A nanobody against ribosomal protein bS16

The target was bS16, a protein of the small subunit of the bacterial ribosome.

Target sequence: MAVKIRLARGGAKKRPFYRVVVANATAPRDGDFLEKVGTYDPMLALDNSERVVLKKDRIEYWLGTGAKPTERVAKFIEQAGVTLPEKVKKEMEVKAKNRKARPSKKEDKEA

Starting nanobody sequence: DVQLQASGGGSVQAGGSLRLSCVASQNISNIVEMGWYRQVPGSQRERVALIFFDDPKYAGSVEGRFTISRDNAKNSIYLQMNNLKPEDSAVYYCRAFYGRNYWGQGTQVTVSS

Co-folded model of the target and the binder:
Amino acid sequence: MAVKIRLARGGAKKRPFYRVVVANATAPRDGDFLEKVGTYDPMLALDNSERVVLKKDRIEYWLGTGAKPTERVAKFIEQAGVTLPEKVKKEMEVKAKNRKARPSKKEDKEA
Amino acid sequence: DVQLQASGGGSVQAGGSLRLSCVASQNISNIVEMGWYRQVPGSQRERVALIFFDDPKYAGSVEGRFTISRDNAKNSIYLQMNNLKPEDSAVYYCRAFYGRNYWGQGTQVTVSS
């Protein structure tokens, strides 16, 4: 069963709050998840340790099991200091190239 | 190693408008969080506006008056400041988060009553 790591938006309309969650790929975006592995509260001060909270060991564990981060999650966690597996980095590079390429190029979808 | 160049500051009467620009040295579509901060002498920098991917957020004191936006084609973010007040006077800094915080040199905004 495919497992993904994705952002889940919560909080009030003017006070959004984000969770980084591990979920089965077949689960609804607002449905159950296997584990919450991080939070992001952009309204907190830059020096507040609760602004960006990533359970790096848990994220690395799930990546090691083959969990697939969405493109936004991969960018976010890498820029927050999590090392991505080389396979994930290569997949992101291919998707970025295909997104900027001519419309005749097609990006293969995962099953 | 993101370089940021902020511009668009100046002097304006209360009620007026200014548009700040911040040009980045690399493709901002890969930068997940950018924003504007301001500082008056003797105080800490305070958040004015930020954008996480395409989701903007504002300090309460500027919401409804300021609008942050991004233009990936020009590698820039902007801050449209309307209905300016004397308390908006400060040095405005552009920020990008890309593994660490990167700051621009700042641009002075002065609002006279």

The site on the target spanned strand residues L7, P16, Y18 and Y40, loop residues including P42, M43, L46 and R51, and helical residues R72, K75, F76 and Q79. Numbering runs sequentially along each chain and follows no antibody scheme. All structures and outcomes were computational predictions, untested by experiment. Each mutant was made from and compared with the best design so far, called the reference.

Predicted binding after F53K was much weaker. In the nanobody's CDR2, F53 had packed against target R72, whereas the lysine mutant could not be placed reliably on the target. An aromatic ring can lie favorably along an arginine, and exchanging it for a positive charge probably turned attraction into repulsion.

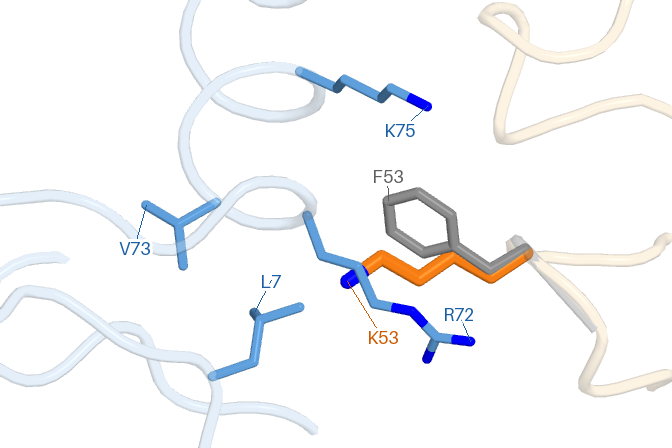
F53K overlaid on the reference pose near target L7, R72, V73 and K75, with the old side chain gray, the new one orange and target residues blue. In every panel, a dashed line is a polar contact in that particular model; the description keeps to bonds found in a majority of the models.

Per the model, F97L probably raised affinity for the target. The CDR3 phenylalanine had rested against target Q79 and A80, while leucine kept only A80, and nanobody E33 stopped packing against target Y40. The smaller side chain may have fitted more easily beside the helix, but the contacts alone did not explain the gain. This mutant became the reference.

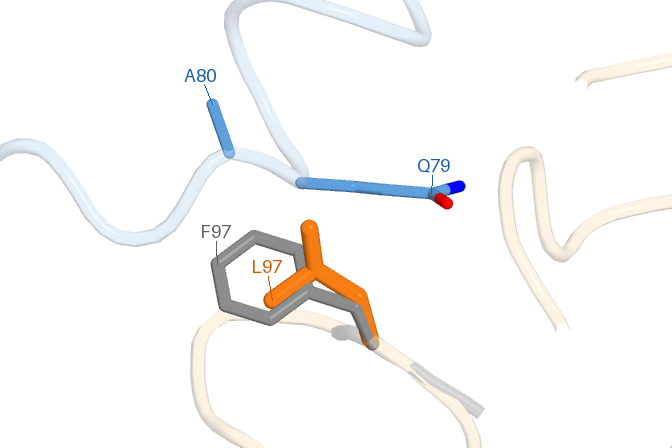
F97L beside target Q79 and A80.

Computed binding with F53Q worsened sharply. The ring that had covered target R72 was again removed, and no dependable binding geometry emerged. Since glutamine is neutral, repulsion could not be the whole explanation at this position, and the flat, nonpolar surface of phenylalanine itself seemed to matter.

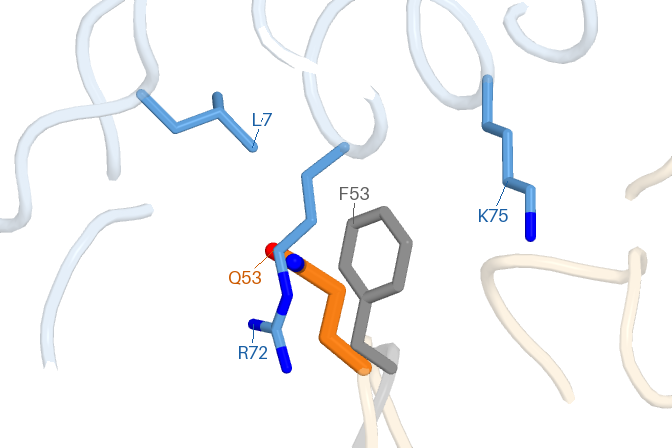
F53Q overlaid on the reference pose near target L7, R72 and K75.

The mutant carrying V32F+E33N+G99V was predicted to bind far less well than the reference, and its placement was uncertain. In CDR1, V32 had nestled against target K75, F76 and Q79, and E33 had formed a hydrogen bond to target Y40 and a salt bridge with R51. In CDR3, G99 had made a backbone hydrogen bond with target Q79. Added bulk or the lost charge could have been responsible, but the three changes could not be separated.

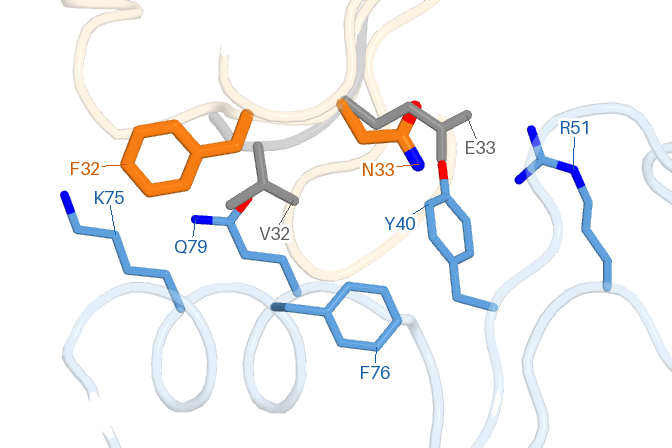
V32F and E33N overlaid on the reference pose near target Y40, R51, K75, F76 and Q79.

For the K57F mutant, modelled binding was stronger than that of the reference. The CDR2 lysine had lain against target P16, Y18 and M43, with its positive charge close to R9. Phenylalanine kept that packing and added P42, while nanobody E33 regained its packing against target Y40. A nonpolar side chain probably suited this largely hydrophobic patch and relieved the repulsion. K57F joined F97L in the reference.

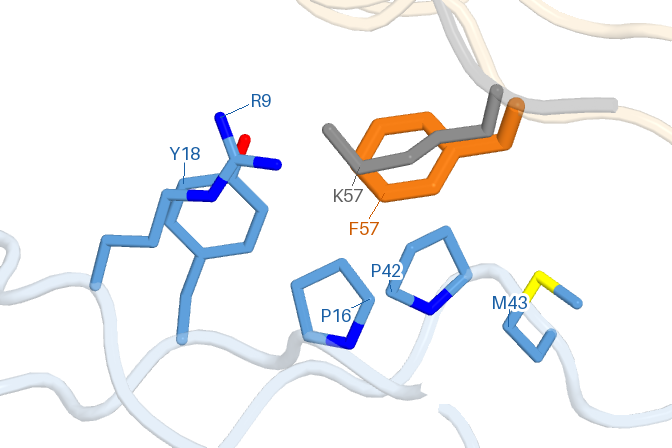
K57F among target R9, P16, Y18, P42 and M43.

Binding after D55G was predicted to be much weaker. The CDR2 aspartate had made a salt bridge with target R9 and a hydrogen bond to Y18, and glycine made no lasting contact. Nanobody F52 and F53 picked up some packing, but V32 lost its hold on target K75 and Q79. The carboxylate, perhaps together with a less flexible backbone, appeared to help position the wider interface.

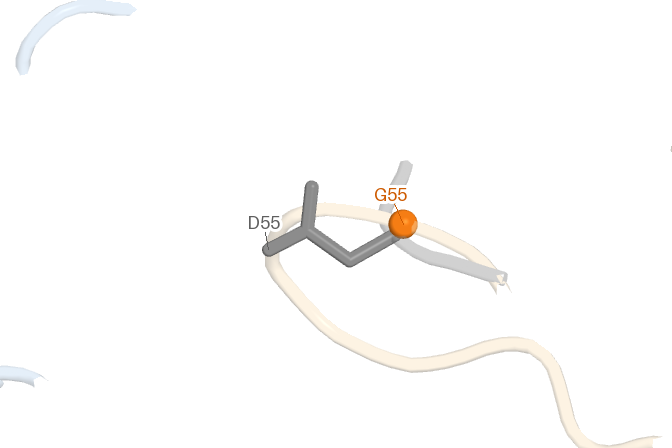
D55G, with the reference overlaid on the mutant's pose and no target residue near enough to be drawn.

According to the model, E33R probably lowered affinity greatly. The CDR1 glutamate had packed and hydrogen-bonded with target Y40 and paired with R51, whereas the arginine mutant gave no trustworthy complex. Reversing the charge presumably set two arginines against each other, close to where nanobody R95 already approached target R51.

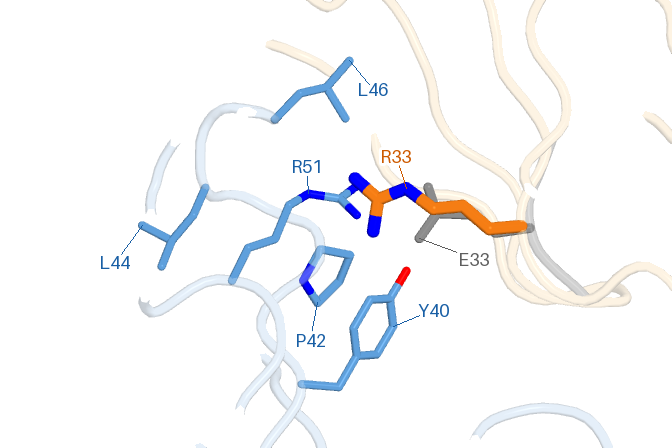
E33R overlaid on the reference pose near target Y40, P42, L44, L46 and R51.

Predicted binding with F52V worsened. In CDR2, F52 had sat among target L7, Y18, Y40 and F76, linking the strands to a helix. Valine kept the two tyrosines and touched P42, but reached neither L7 nor F76. Nanobody V32 moved from target K75 and Q79 toward Y40, which suggested that the interface had shifted around the smaller side chain.

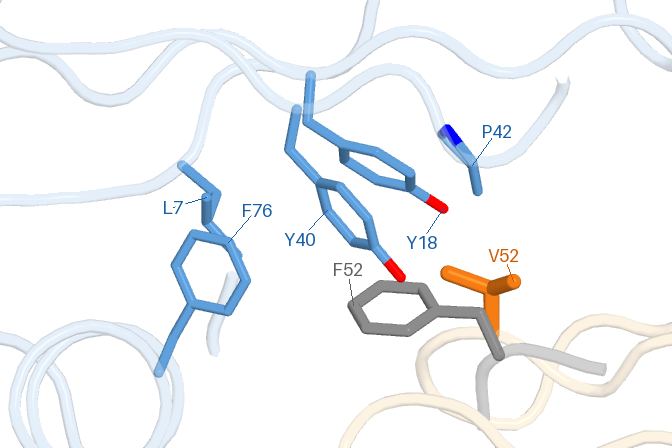
F52V among target L7, Y18, Y40, P42 and F76.

The nanobody carrying F52Y underperformed the reference in modelled binding. Tyrosine made a hydrogen bond to the backbone of target P16 and packed against P16, Y18, Y40, P42 and M43. Yet it too gave up L7 and F76, and nanobody V32 again left target K75 and Q79. The hydroxyl probably drew the ring away from its nonpolar seat, at a cost the new contacts did not repay.

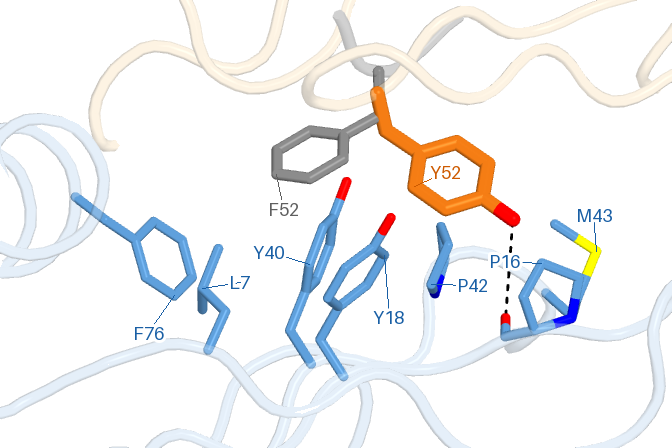
F52Y among target L7, P16, Y18, Y40, P42, M43 and F76.

For the F52L mutant, computed binding was weaker than that of the reference. Leucine touched only target P16 and P42, abandoning all the phenylalanine's partners. Nanobody F53 moved onto target L7 and Y18, while V32 lost Q79. Hydrophobicity alone was apparently insufficient, and what leucine, valine and tyrosine shared was a failure to reach target L7 and F76.

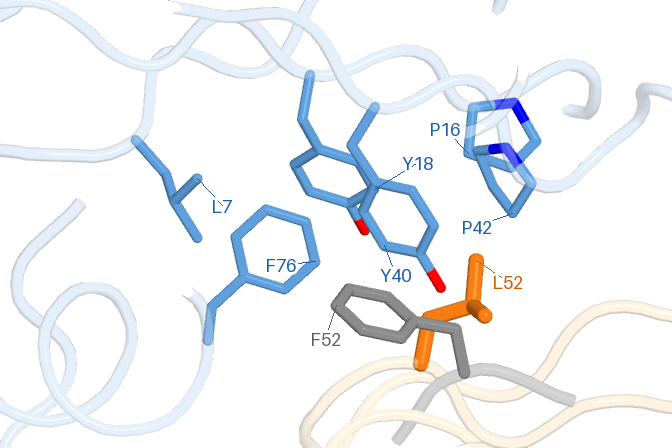
F52L near target L7, P16, Y18, Y40, P42 and F76.

Binding after S29P+I31V+G99A was predicted to be weaker. In CDR1, proline grazed target K75 as serine had, and valine lost the isoleucine's faint contact with Q79. In CDR3, alanine only brushed target Q79, where glycine had made a backbone hydrogen bond. Glycine allows backbone shapes that other residues resist, so this loss was a plausible cause, although no mutant tested it alone.

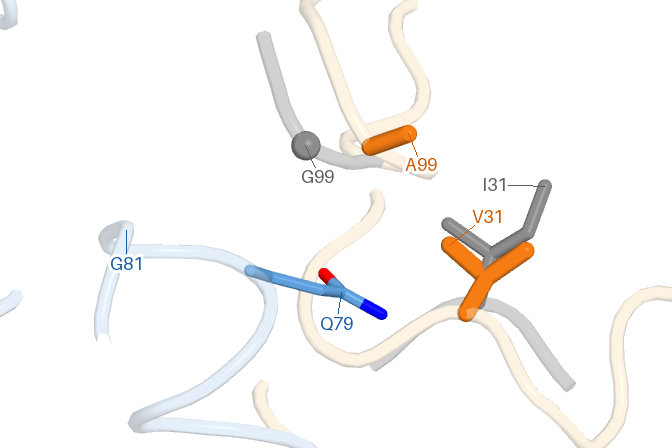
G99A and I31V near target Q79 and G81.

Per the model, D55E probably left affinity about the same. Glutamate preserved the salt bridge with target R9 and the hydrogen bond to Y18, and added packing against R9, while nanobody V32 lost contact with target F76. Taken with D55G, this suggested that the acidic group mattered more than its exact reach. The reference kept its aspartate.

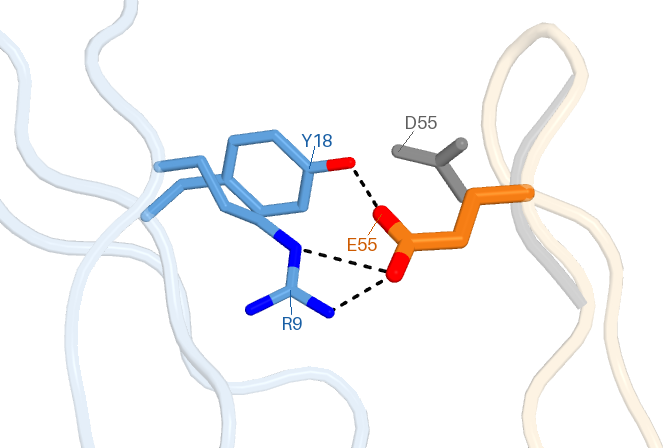
D55E beside target R9 and Y18.

Modelled binding with I31H worsened greatly, and the mutant had no well-defined position on the target. The isoleucine had made only glancing contact with target Q79, so the contacts did not account for so large an effect. A polar ring here may have disturbed the shape of CDR1, which carried the neighboring V32 and E33.

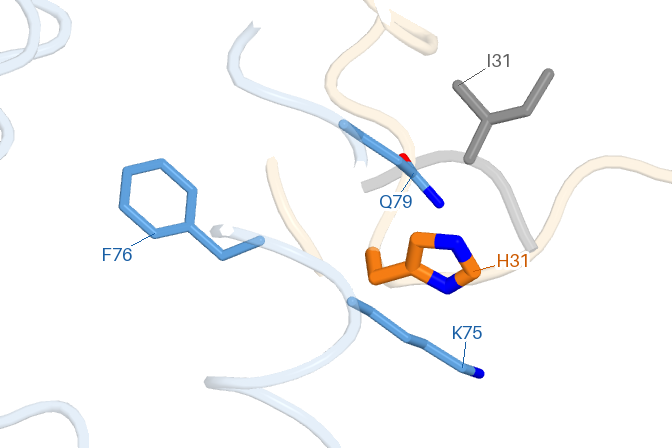
I31H overlaid on the reference pose near target K75, F76 and Q79.

The mutant carrying F52D fell far short of the reference in predicted binding. The ring's packing against target L7, Y18, Y40 and F76 was removed, and no reliable arrangement took its place. Aspartate was probably both too short to span this hydrophobic surface and too costly to strip of water.

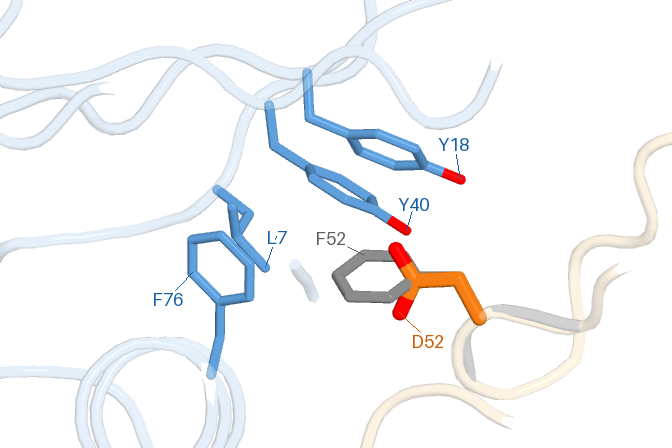
F52D overlaid on the reference pose among target L7, Y18, Y40 and F76.

For the I31V+F57I+Y98H mutant, computed binding was stronger than that of the reference. Each changed residue touched the target less: V31 had no persistent contact, I57 kept target P16 and P42 but not Y18 or M43, and H98 in CDR3 merely skimmed Q79, against which tyrosine had packed. Elsewhere, nanobody S29 gained a backbone hydrogen bond to target K75, F53 added packing against K75, and D55 formed a salt bridge with target R72, although backbone hydrogen bonds involving target Q79 and M43 were lost.

The smaller side chains may have let the nanobody settle closer to target R72 and K75, but no single change could be credited. All three entered the reference.

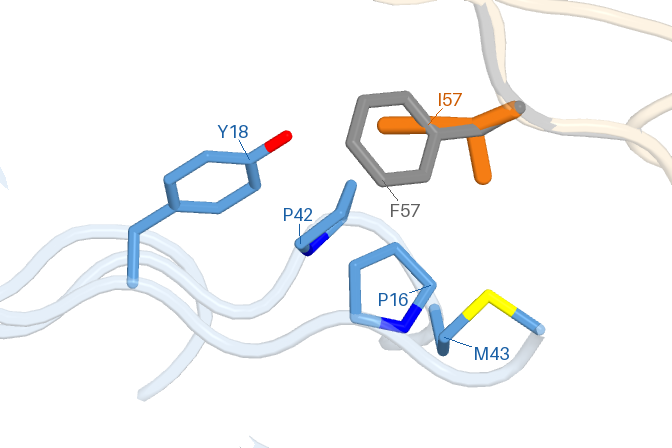
F57I near target P16, Y18, P42 and M43, with the reference overlaid on the mutant's pose.

Predicted binding after N30D was essentially unchanged. The CDR1 asparagine had scarcely reached target K75, and aspartate formed a salt bridge with it. Ion pairs at the edge of an interface compete with water and often yield little, which may have been the case here. The change was not kept.

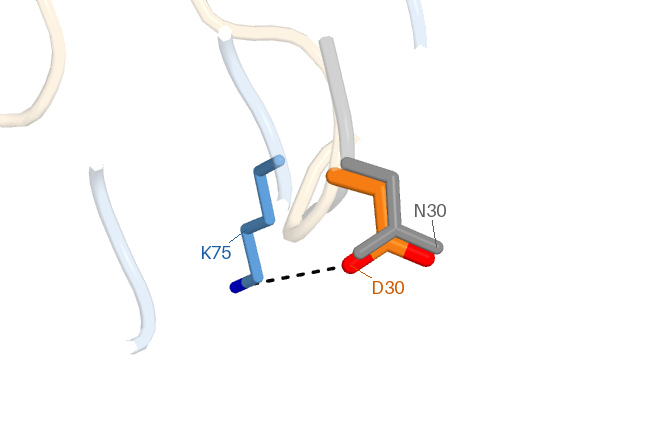
N30D beside target K75.

The model indicated that F53Y probably reduced affinity greatly. Phenylalanine had packed against target R72 and K75. Tyrosine stayed on R72 and hydrogen-bonded to its backbone, but lost K75. Nanobody D55 also lost its salt bridge with target R72, and E33 its packing against Y40. Accommodating the hydroxyl probably displaced the ring and its neighbors. Like lysine and glutamine, tyrosine brought a polar group to a position that seemed to favor a plain ring.

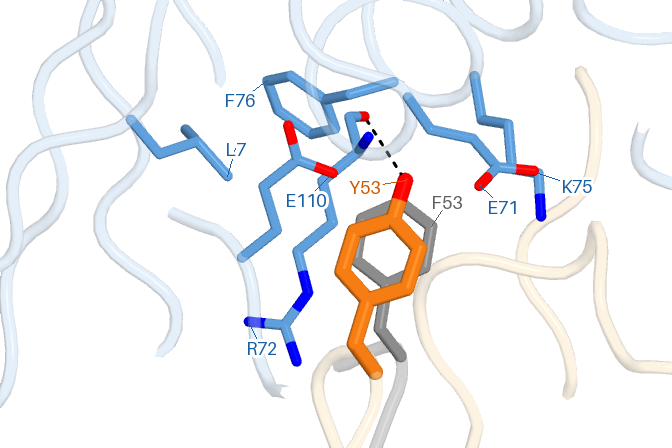
F53Y near target L7, E71, R72, K75, F76 and E110.

The best design overall was the I31V+F57I+Y98H mutant, which differed from the start by I31V+K57I+F97L+Y98H. It was predicted to bind far better than the starting nanobody, with a confidently modelled interface.

Final nanobody sequence: DVQLQASGGGSVQAGGSLRLSCVASQNISNVVEMGWYRQVPGSQRERVALIFFDDPIYAGSVEGRFTISRDNAKNSIYLQMNNLKPEDSAVYYCRALHGRNYWGQGTQVTVSS

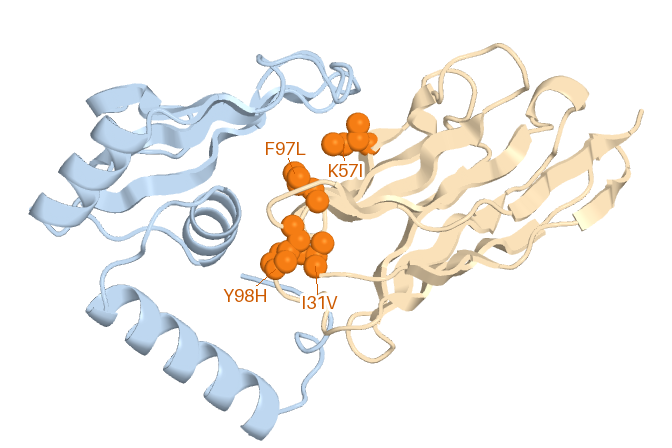
The final complex, with the target pale blue, the nanobody pale orange and side chains differing from the start as orange spheres.

For this target, the predictions favored two phenylalanines in CDR2, with F52 seated among target L7, Y18, Y40 and F76, and F53 lying against R72 and K75. They favored acidic side chains at nanobody position 33, facing target Y40 and R51, and at position 55, facing Y18 and a nearby arginine. Position 57 did better with a nonpolar residue against target P16 and P42, and position 97 with leucine than with phenylalanine. The final model also kept V32 against target K75, F76 and Q79, and G99 hydrogen-bonded to Q79, though neither was changed alone. Nanobody D54 paired with target R72, and framework residues Y37, R47 and W103 covered target M43 and L46, all without being varied.

The predictions disfavored positive charge opposite the target's arginines, loss of the acid at nanobody position 55, histidine at position 31, and every replacement tried for F52 or F53, even tyrosine. A new hydrogen bond or salt bridge did not by itself improve predicted binding, and the best design was one that preserved the aromatic packing and its neighboring acids while adjusting the residues around them.